Designing a minibinder against molybdopterin-guanine dinucleotide biosynthesis protein B

The surface this binder covers is a largely nonpolar patch on bacterial molybdopterin-guanine dinucleotide biosynthesis protein B, formed by a phenylalanine-rich helix near the C-terminus, a neighboring strand and several loops. The binder is a helical protein of 73 residues.

Target sequence: MNVIGFAGWSGSGKTTLVEQVVALLSARGRVVSLIKHAHHRFDIDHEGKDSWRHRHAGCREVLISSGVRWSLMHELRGEDEMPLTALLDKLSPCDLVLVEGFKRARIPKIEVRRTEVTEPAFYPDDADIVAVATDIALPTPLPQLDINDPAAVADFIEAFFALPAAR

Starting binder sequence: MSEEELRRRIRELYERYRREFLEEHGIELEEPSEEIIQNFVFIASMGRSVDLASLARLVYYHLRSQFAFALRR

Predicted structure:
Amino acid sequence: MNVIGFAGWSGSGKTTLVEQVVALLSARGRVVSLIKHAHHRFDIDHEGKDSWRHRHAGCREVLISSGVRWSLMHELRGEDEMPLTALLDKLSPCDLVLVEGFKRARIPKIEVRRTEVTEPAFYPDDADIVAVATDIALPTPLPQLDINDPAAVADFIEAFFALPAAR
Amino acid sequence: MSEEELRRRIRELYERYRREFLEEHGIELEEPSEEIIQNFVFIASMGRSVDLASLARLVYYHLRSQFAFALRR
């Protein structure tokens, strides 16, 4: 399974870049999945929906299915948070998994950084950073990708995993 | 670094890590194809400079992705 992460501070442009890269890889015919680490509780339901009501009534899991999509919502209810390796096992076969968050995970990562970010860069202290996507030259021999050129980032990823030529 | 020297360094790193994976885990990874070598030449061109440590990191994680797949057996 080809797994690569995106690391970056708030305001780095990470989420925008990931969205653009997904769009490009998908347009090239790649099957792309995403895992995102949410920092706070989240709910993709609306209050009053049947699935919301079933979960708040006590269902541990609610599965919704239609002719267009399906989803499974699992309530932890005091269980430990699932590690990234277990989350990867939940995904169907795909060409590539992009990971947003999980910055301490031992996976290859692209650090995303704009000049506006004042926090310390990750790449000097994180041996799992394999490239930087940035808007200025950084003092590193790592591959340096233009954050404003998401095609270059997609090209890097495809070359890095030696993905077969797209159909 | 010349492209010829870059290709030689990539092959050396590939062989080093293939040997390490075999010794540590008993898994023999395939030799690099010319396409894979060319991919790393392309990736190296994205850097402002190329050093052995950065190149080693790239080759290692490429091979580790193949190795992680083999380990799931």
């Amino acid at each position: 399974m080809n797994v690569i992460g995106f690391a970056g501070w708030s305001g780095s442009g990470k989420t925008t870049l990931v969205e653009q890269v997904v769009a490009l890889l998908s347009a090239r015919g790649r099957v792309v999945s995403l895992i995102k680490h949410a920092h706070h509780r989240f709910d993709i339901d609306h209050e009053g929906k049947d699935s919301w009501r079933h979960r708040h009534a006590g269902c541990r899991e609610v599965l919704i299915s239609s002719g267009v999509r399906w989803s499974l919502m699992h309530e932890l209810r005091g269980e430990d948070e699932m590690p990234l390796t277990a989350l990867l096992d939940k995904l169907s076969p795909c060409d590539l998994v992009l990971v947003e968050g999980f910055k301490r995970a031992r996976i290859p990562k692209i650090e995303v950084r704009r000049t506006e970010v004042t926090e310390p860069a990750f790449y000097p202290d994180d041996a799992d950073i394999v490239a930087v996507a940035t808007d200025i030259a950084l003092p590193t021999p790592l591959p340096q990708l233009d954050i404003n050129d998401p095609a270059a980032v997609a090209d890097f990823i495809e070359a890095f995993f030696a993905l077969p030529a797209a159909r | 670094m010349s492209e010829e020297e870059l290709r030689r360094r990539i092959r050396e790193l590939y062989e080093r890590y293939r040997r390490e994976f075999l010794e540590e885990h008993g898994i023999e990874l395939e030799e690099p194809s010319e396409e894979i070598i060319q991919n790393f030449v392309f990736i190296a061109s994205m850097g402002r400079s190329v050093d052995l440590a950065s190149l080693a990191r790239l080759v290692y994680y490429h091979l580790r992705s193949q190795f992680a797949f083999a380990l799931r057996r």

All structures and outcomes here are computed, and none has been checked by experiment. Each step makes substitutions in the template, meaning the best design so far, and is judged against it.

1. Binder R57, in helix 3, hydrogen-bonds to the backbone of target A127 and I129 and lies against V130 and L142. What does R57L do? It is predicted to weaken binding. Leucine only grazes target A127, I129 and L142. The site probably needs arginine's reach and hydrogen-bond donors, so R57 stays.

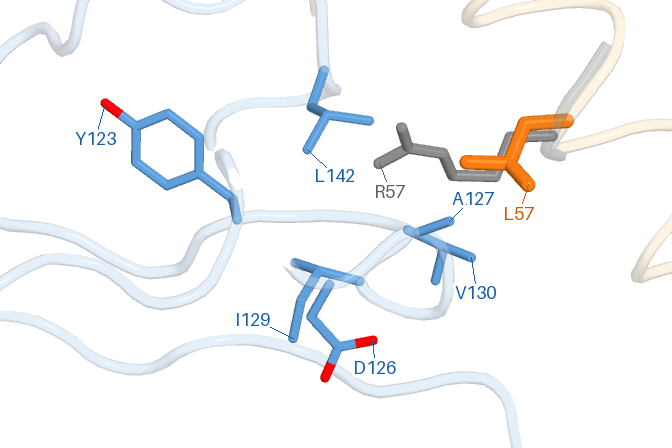
R57L near target A127, I129, V130 and L142, with the old side chain gray, the new one orange and target residues blue. These views use one predicted model apiece and draw its polar contacts as dashes; the text counts only contacts that most of the models share.

2. In helix 2, binder N39 rests on target A159 and hydrogen-bonds to its backbone. How does N39D fare? The result is a predicted loss, and N39 is kept. Aspartate still touches A159, but the hydrogen bond disappears. Despite its similar shape, it cannot donate to a backbone carbonyl, which likely explains the difference.

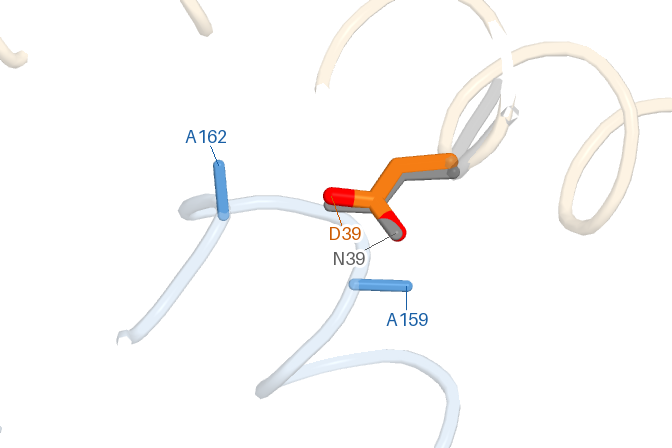
N39D beside target A159 and A162.

3. Binder M46, in helix 2, covers target P143, L145 and F156, while binder S54, in helix 3, meets target P141. What follows from M46F with S54W? Predicted binding is weaker, so neither is adopted. F46 keeps methionine's contacts and W54 adds target L142 and P143, but binder R57 loses its hydrogen bond to target A127. The bulky rings may displace their neighbors, though either could be responsible.

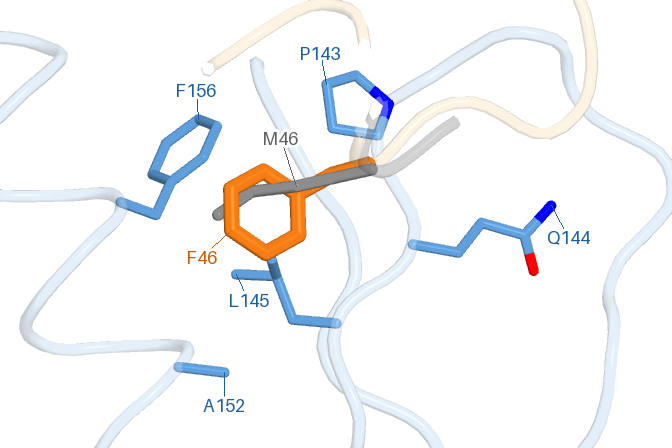
M46F among target P143, Q144, L145 and F156.

4. What happens when R57Y replaces the arginine that bonds to the backbone of target A127 and I129? The substitution is computed to be unfavorable, and the binder can no longer be placed reliably. There are no new contacts to interpret, but the leucine and tyrosine results together suggest that this loop prefers arginine's flexible, hydrogen-bonding side chain.

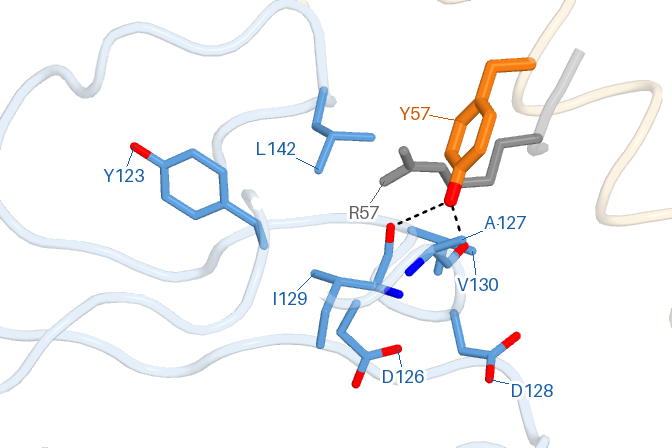
R57Y with target A127, D128, I129 and V130.

5. Farther along helix 3, binder Q66 has no stable partner and F69 only brushes target M1. What is the effect of Q66K with F69E? The pair gives a predicted gain and enters the template. K66 hydrogen-bonds to the backbone of target F161, while E69 lightly touches target M1 and N2. Binder S65 also bonds to target N2, and binder I36 reaches target A162. Lysine may suit the free carbonyls at the end of the target helix, but its share cannot be separated from that of E69.

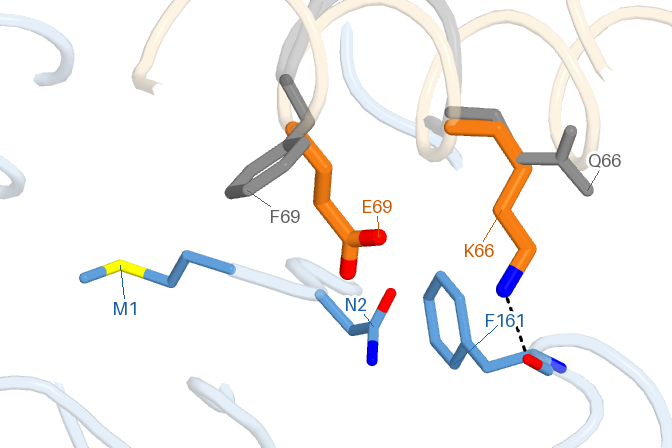
Q66K and F69E near target M1, N2 and F161.

6. Binder F42, in helix 2, lies across target D155 and A159. How does F42L compare? It is predicted to impair binding and is dropped. Leucine finds no lasting contact, and binder M46 loses target L145 and F156. The larger ring probably bridges the gap to the target helix and steadies the packing nearby.

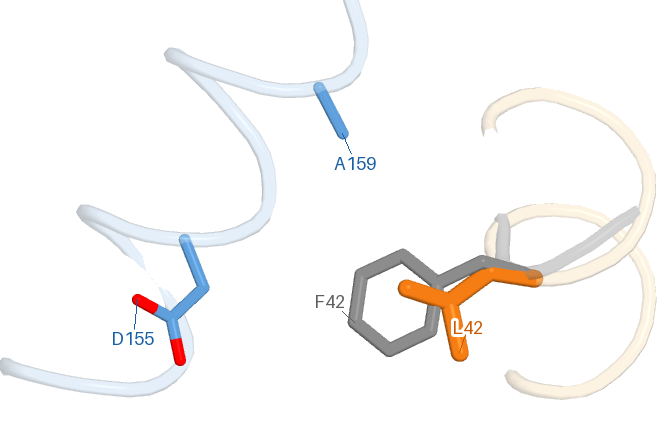
F42L with target D155 and A159.

7. Binder loop residue R48 skims target A137, L138 and Q144, and R64 in helix 3 sits near the similarly charged target R106. What do R48E and R64P do together? They bring a large predicted loss, with no dependable bound arrangement, and are discarded. Proline removes a possible repulsion but is likely to disrupt helix 3. The charge reversal at position 48 may also contribute.

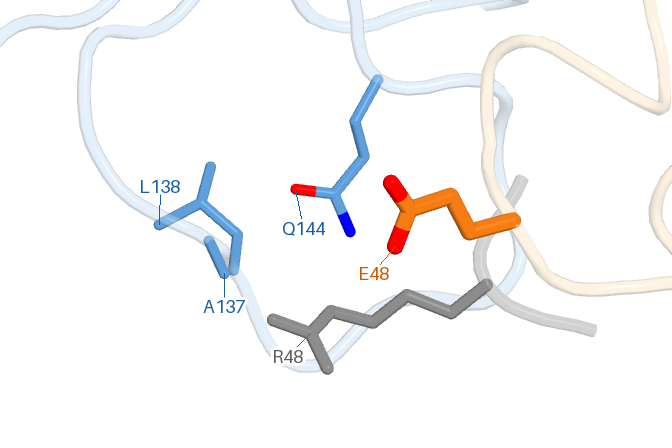
R48E with target A137, L138 and Q144.

8. What if that same arginine, loosely touching target A137, L138 and Q144, is changed alone by R48S? Predicted binding is weaker, so R48 remains. Serine makes only glancing contact with target T140 and P141. Arginine's length or charge may help, but such faint contacts do not explain the result.

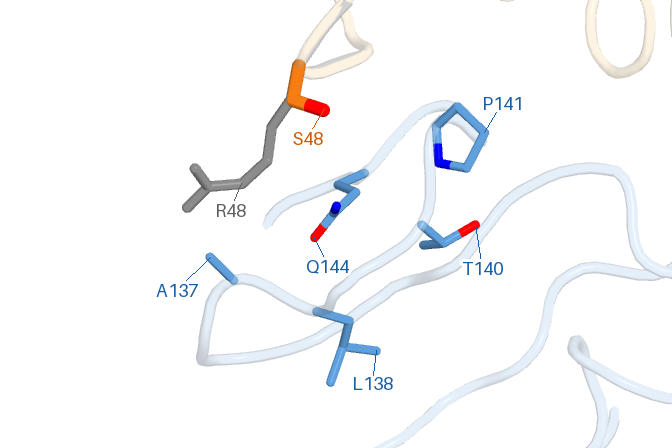
R48S near target A137, L138, T140, P141 and Q144.

9. In the current template, binder S54 just reaches target P141 and L142. How does S54K turn out? It is computed to be unfavorable and is set aside. Lysine does settle against target L142, so more contact is evidently not enough. A long, charged side chain may be poorly accommodated beside this nonpolar loop.

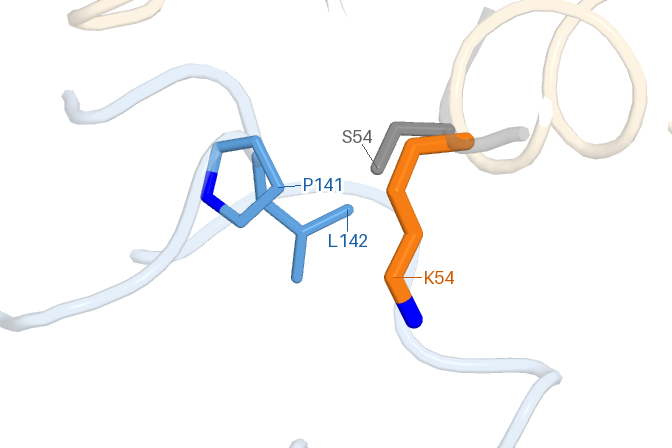
S54K beside target P141 and L142.

10. Binder N39 bonds to the backbone of target A159, and binder loop residue S49 grazes target P141. What comes of N39F with S49M? The pair is predicted to weaken binding greatly and is not kept. F39 contacts target F156, A159 and F160 without the hydrogen bond, binder F42 loses target D155 and A159, and M49 remains peripheral. The missing bond is a plausible cause, as in step 2, although this pair does not isolate it.

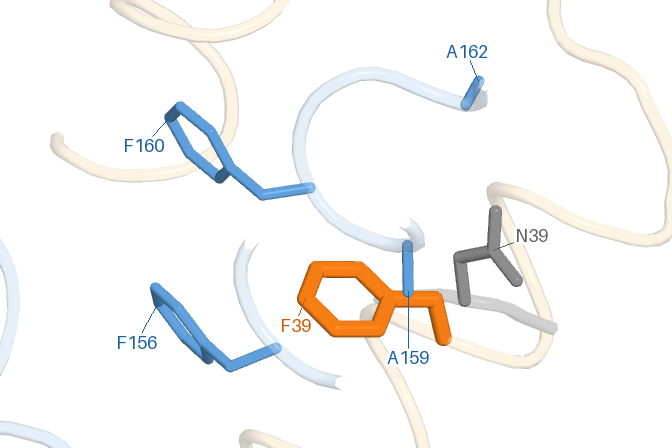
N39F among target F156, A159, F160 and A162.

11. Binder loop residues E30 and S33 make no consistent contact with the target. What do E30R and S33T change? Together they are predicted to improve binding, and both join the template. Neither new residue engages the target, while binder Y61 trades target I107 for V130. The contacts offer no clear explanation, and the effect may be indirect.

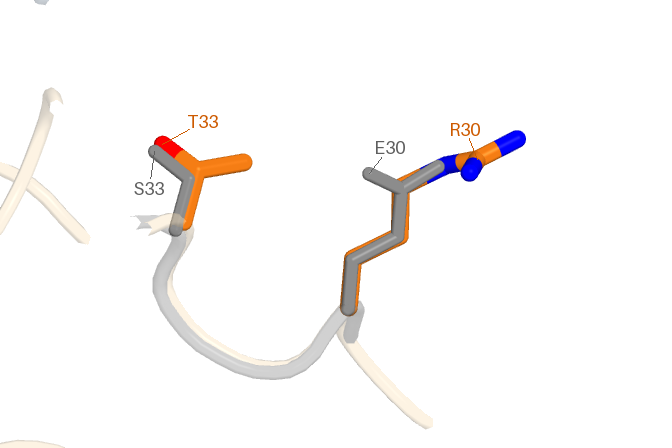
E30R and S33T, with no target residue close enough to be drawn.

12. Binder G47, in the loop after helix 2, lightly touches target P141, L142 and P143. What does G47V bring? Predicted binding is much weaker, and glycine stays. Valine does gain contact with target P143. The turn may require a backbone shape that glycine adopts easily, or may lack room for a branched side chain.

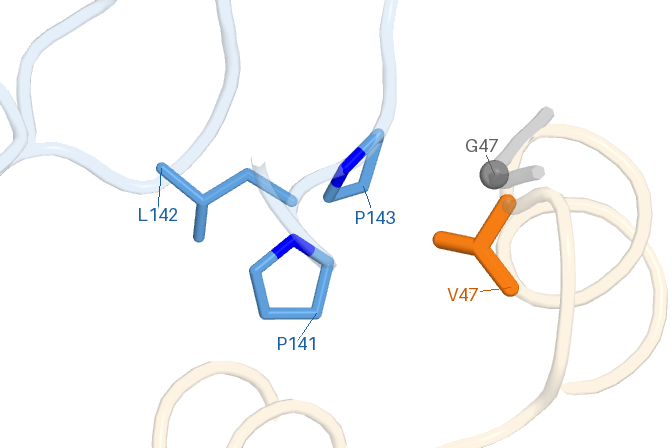
G47V next to target P141, L142 and P143.

13. In the same binder loop, D51 leans on target P141. How does D51A affect the design? Predicted binding is essentially unchanged, and the template retains D51. Alanine also rests on P141, suggesting that the carboxylate is dispensable for this contact.

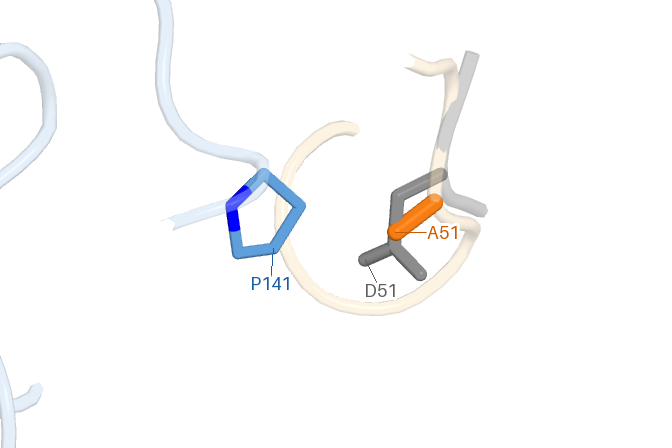
D51A beside target P141.

14. Binder D51 contacts target P141, while R72, late in helix 3, now only brushes target M1. What about D51Y with R72V? This combination is computed to be strongly unfavorable and is left out. Y51 still meets P141, V72 has no stable partner, and binder I36 loses target A162. Since alanine is tolerated at 51, tyrosine's bulk or the change at 72 is a likelier cause than removal of the acid.

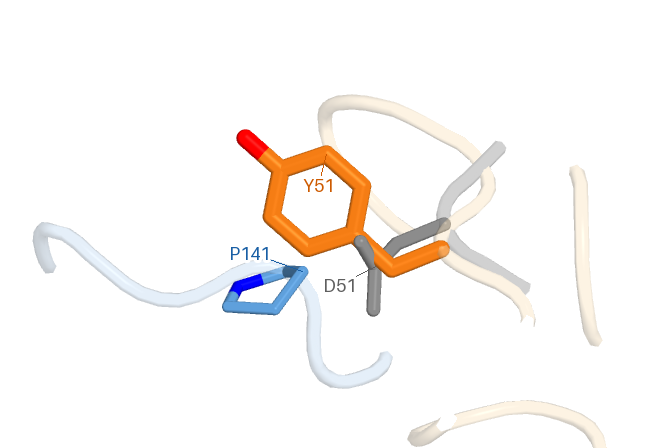
D51Y beside target P141.

15. Binder S65, in helix 3, sits against target F161. What is the result of S65I? It is a large predicted loss, so serine is retained. Isoleucine touches target F160 as well as F161, but binder R64 and K66 lose their hydrogen bonds to the backbone of target R106 and F161, respectively. The larger side chain probably wedges this part of the helix away.

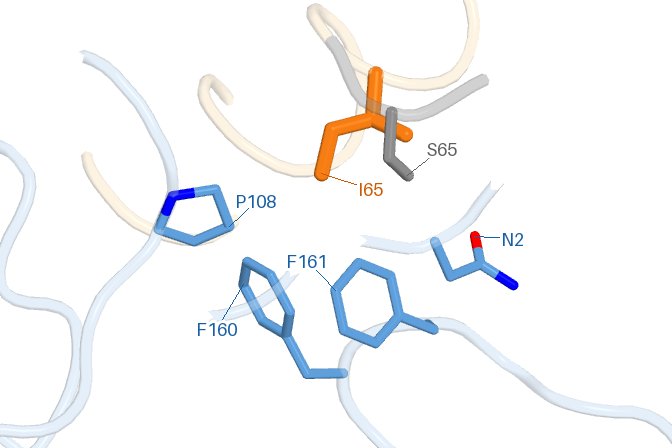
S65I among target N2, P108, F160 and F161.

16. In helix 2, binder N39 bonds to the backbone of target A159, and binder I43 nestles among target F156, A159 and F160. How do N39M and I43Q fare? They are predicted to impair binding severely, leaving no trustworthy model of the complex, and the template stands. Methionine cannot donate asparagine's hydrogen bond, and glutamine brings a polar group to a nonpolar site. Either or both could account for the loss.

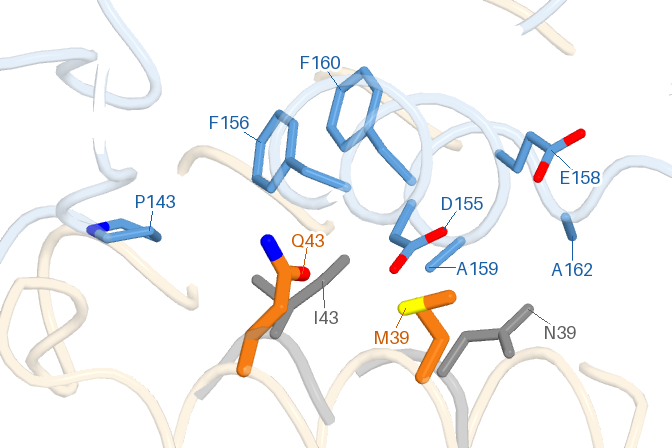
N39M and I43Q laid onto the earlier design's pose, near target F156, A159 and F160.

17. Binder S54 now lies against target P141 and L142. What does S54T do? It is predicted to strengthen binding and is carried forward. Threonine contacts target L142 and gains no new partner, so the contacts alone do not show why. Its methyl group may improve the local fit without the bulk of lysine or tryptophan.

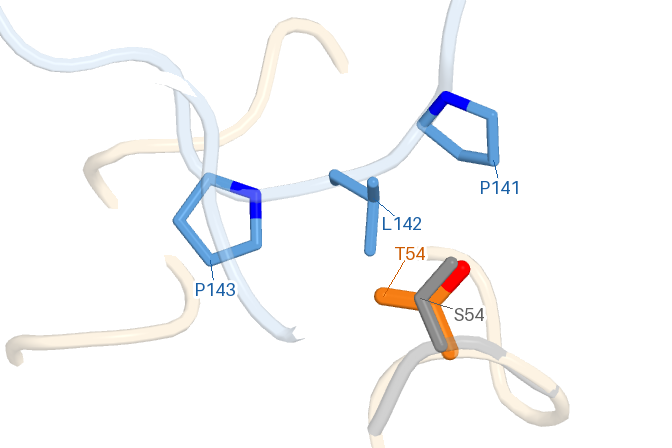
S54T near target P141, L142 and P143.

18. Binder M46 covers target P143, L145 and F156, and binder T54 touches target L142. What follows from M46Q with T54P? Predicted binding is far weaker, and neither is adopted. Q46 preserves the backbone hydrogen bond with target Q144 but loses target F156, while P54 meets target P141 and L142. A polar amide in a nonpolar site and a proline in helix 3 are both plausible causes.

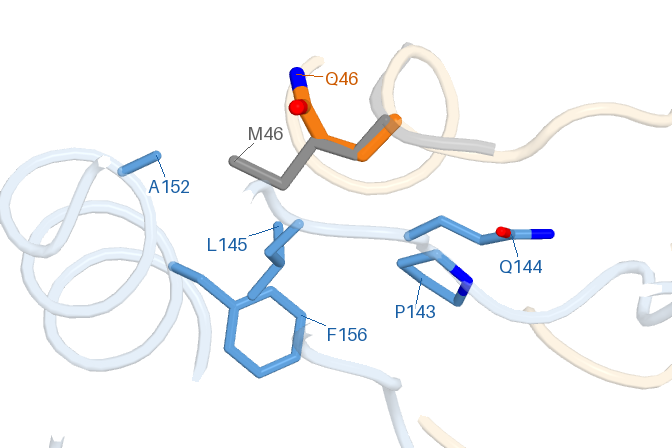
M46Q among target P143, Q144, L145 and F156.

The best design is the template produced by step 17. It carries E30R, S33T, S54T, Q66K and F69E, has a confidently modelled interface, and shows a large predicted gain over the start.

Final binder sequence: MSEEELRRRIRELYERYRREFLEEHGIELREPTEEIIQNFVFIASMGRSVDLATLARLVYYHLRSKFAEALRR

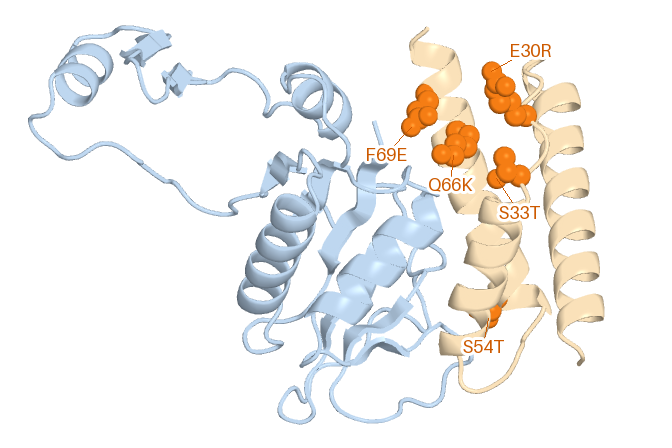
The whole final complex, with the target pale blue, the binder pale orange and the side chains that differ from the start as orange spheres.

For this target, the predictions favor a nonpolar center bordered by hydrogen bonds to the target's backbone. Binder F42, I43, M46 and L58 form that center over target P143, L145, F156, A159 and F160. An aromatic ring is preferred to leucine at 42. Nonpolar side chains appear to suit 43 and 46, although both were changed only in pairs.

Around the center, the predictions favor hydrogen-bond donors on the binder: asparagine at 39 for target A159, arginine at 57 for target I129, and lysine at 66, introduced together with E69, for target F161. Binder Y61 and H62 bond to target D128 and F160, respectively, though they, like L58, were never varied. Elsewhere on the binder, arginine is preferred to serine at 48, and the R30 and T33 pair helps for reasons that remain unclear.

Several binder positions are best kept small, with glycine at 47, threonine at 54 and serine at 65, while 51 accepts aspartate or alanine. The predictions argue against crowding these sites, removing the donors at 39 and 57 and, less certainly, placing proline in helix 3. A larger side chain often touches more of this target and still weakens predicted binding.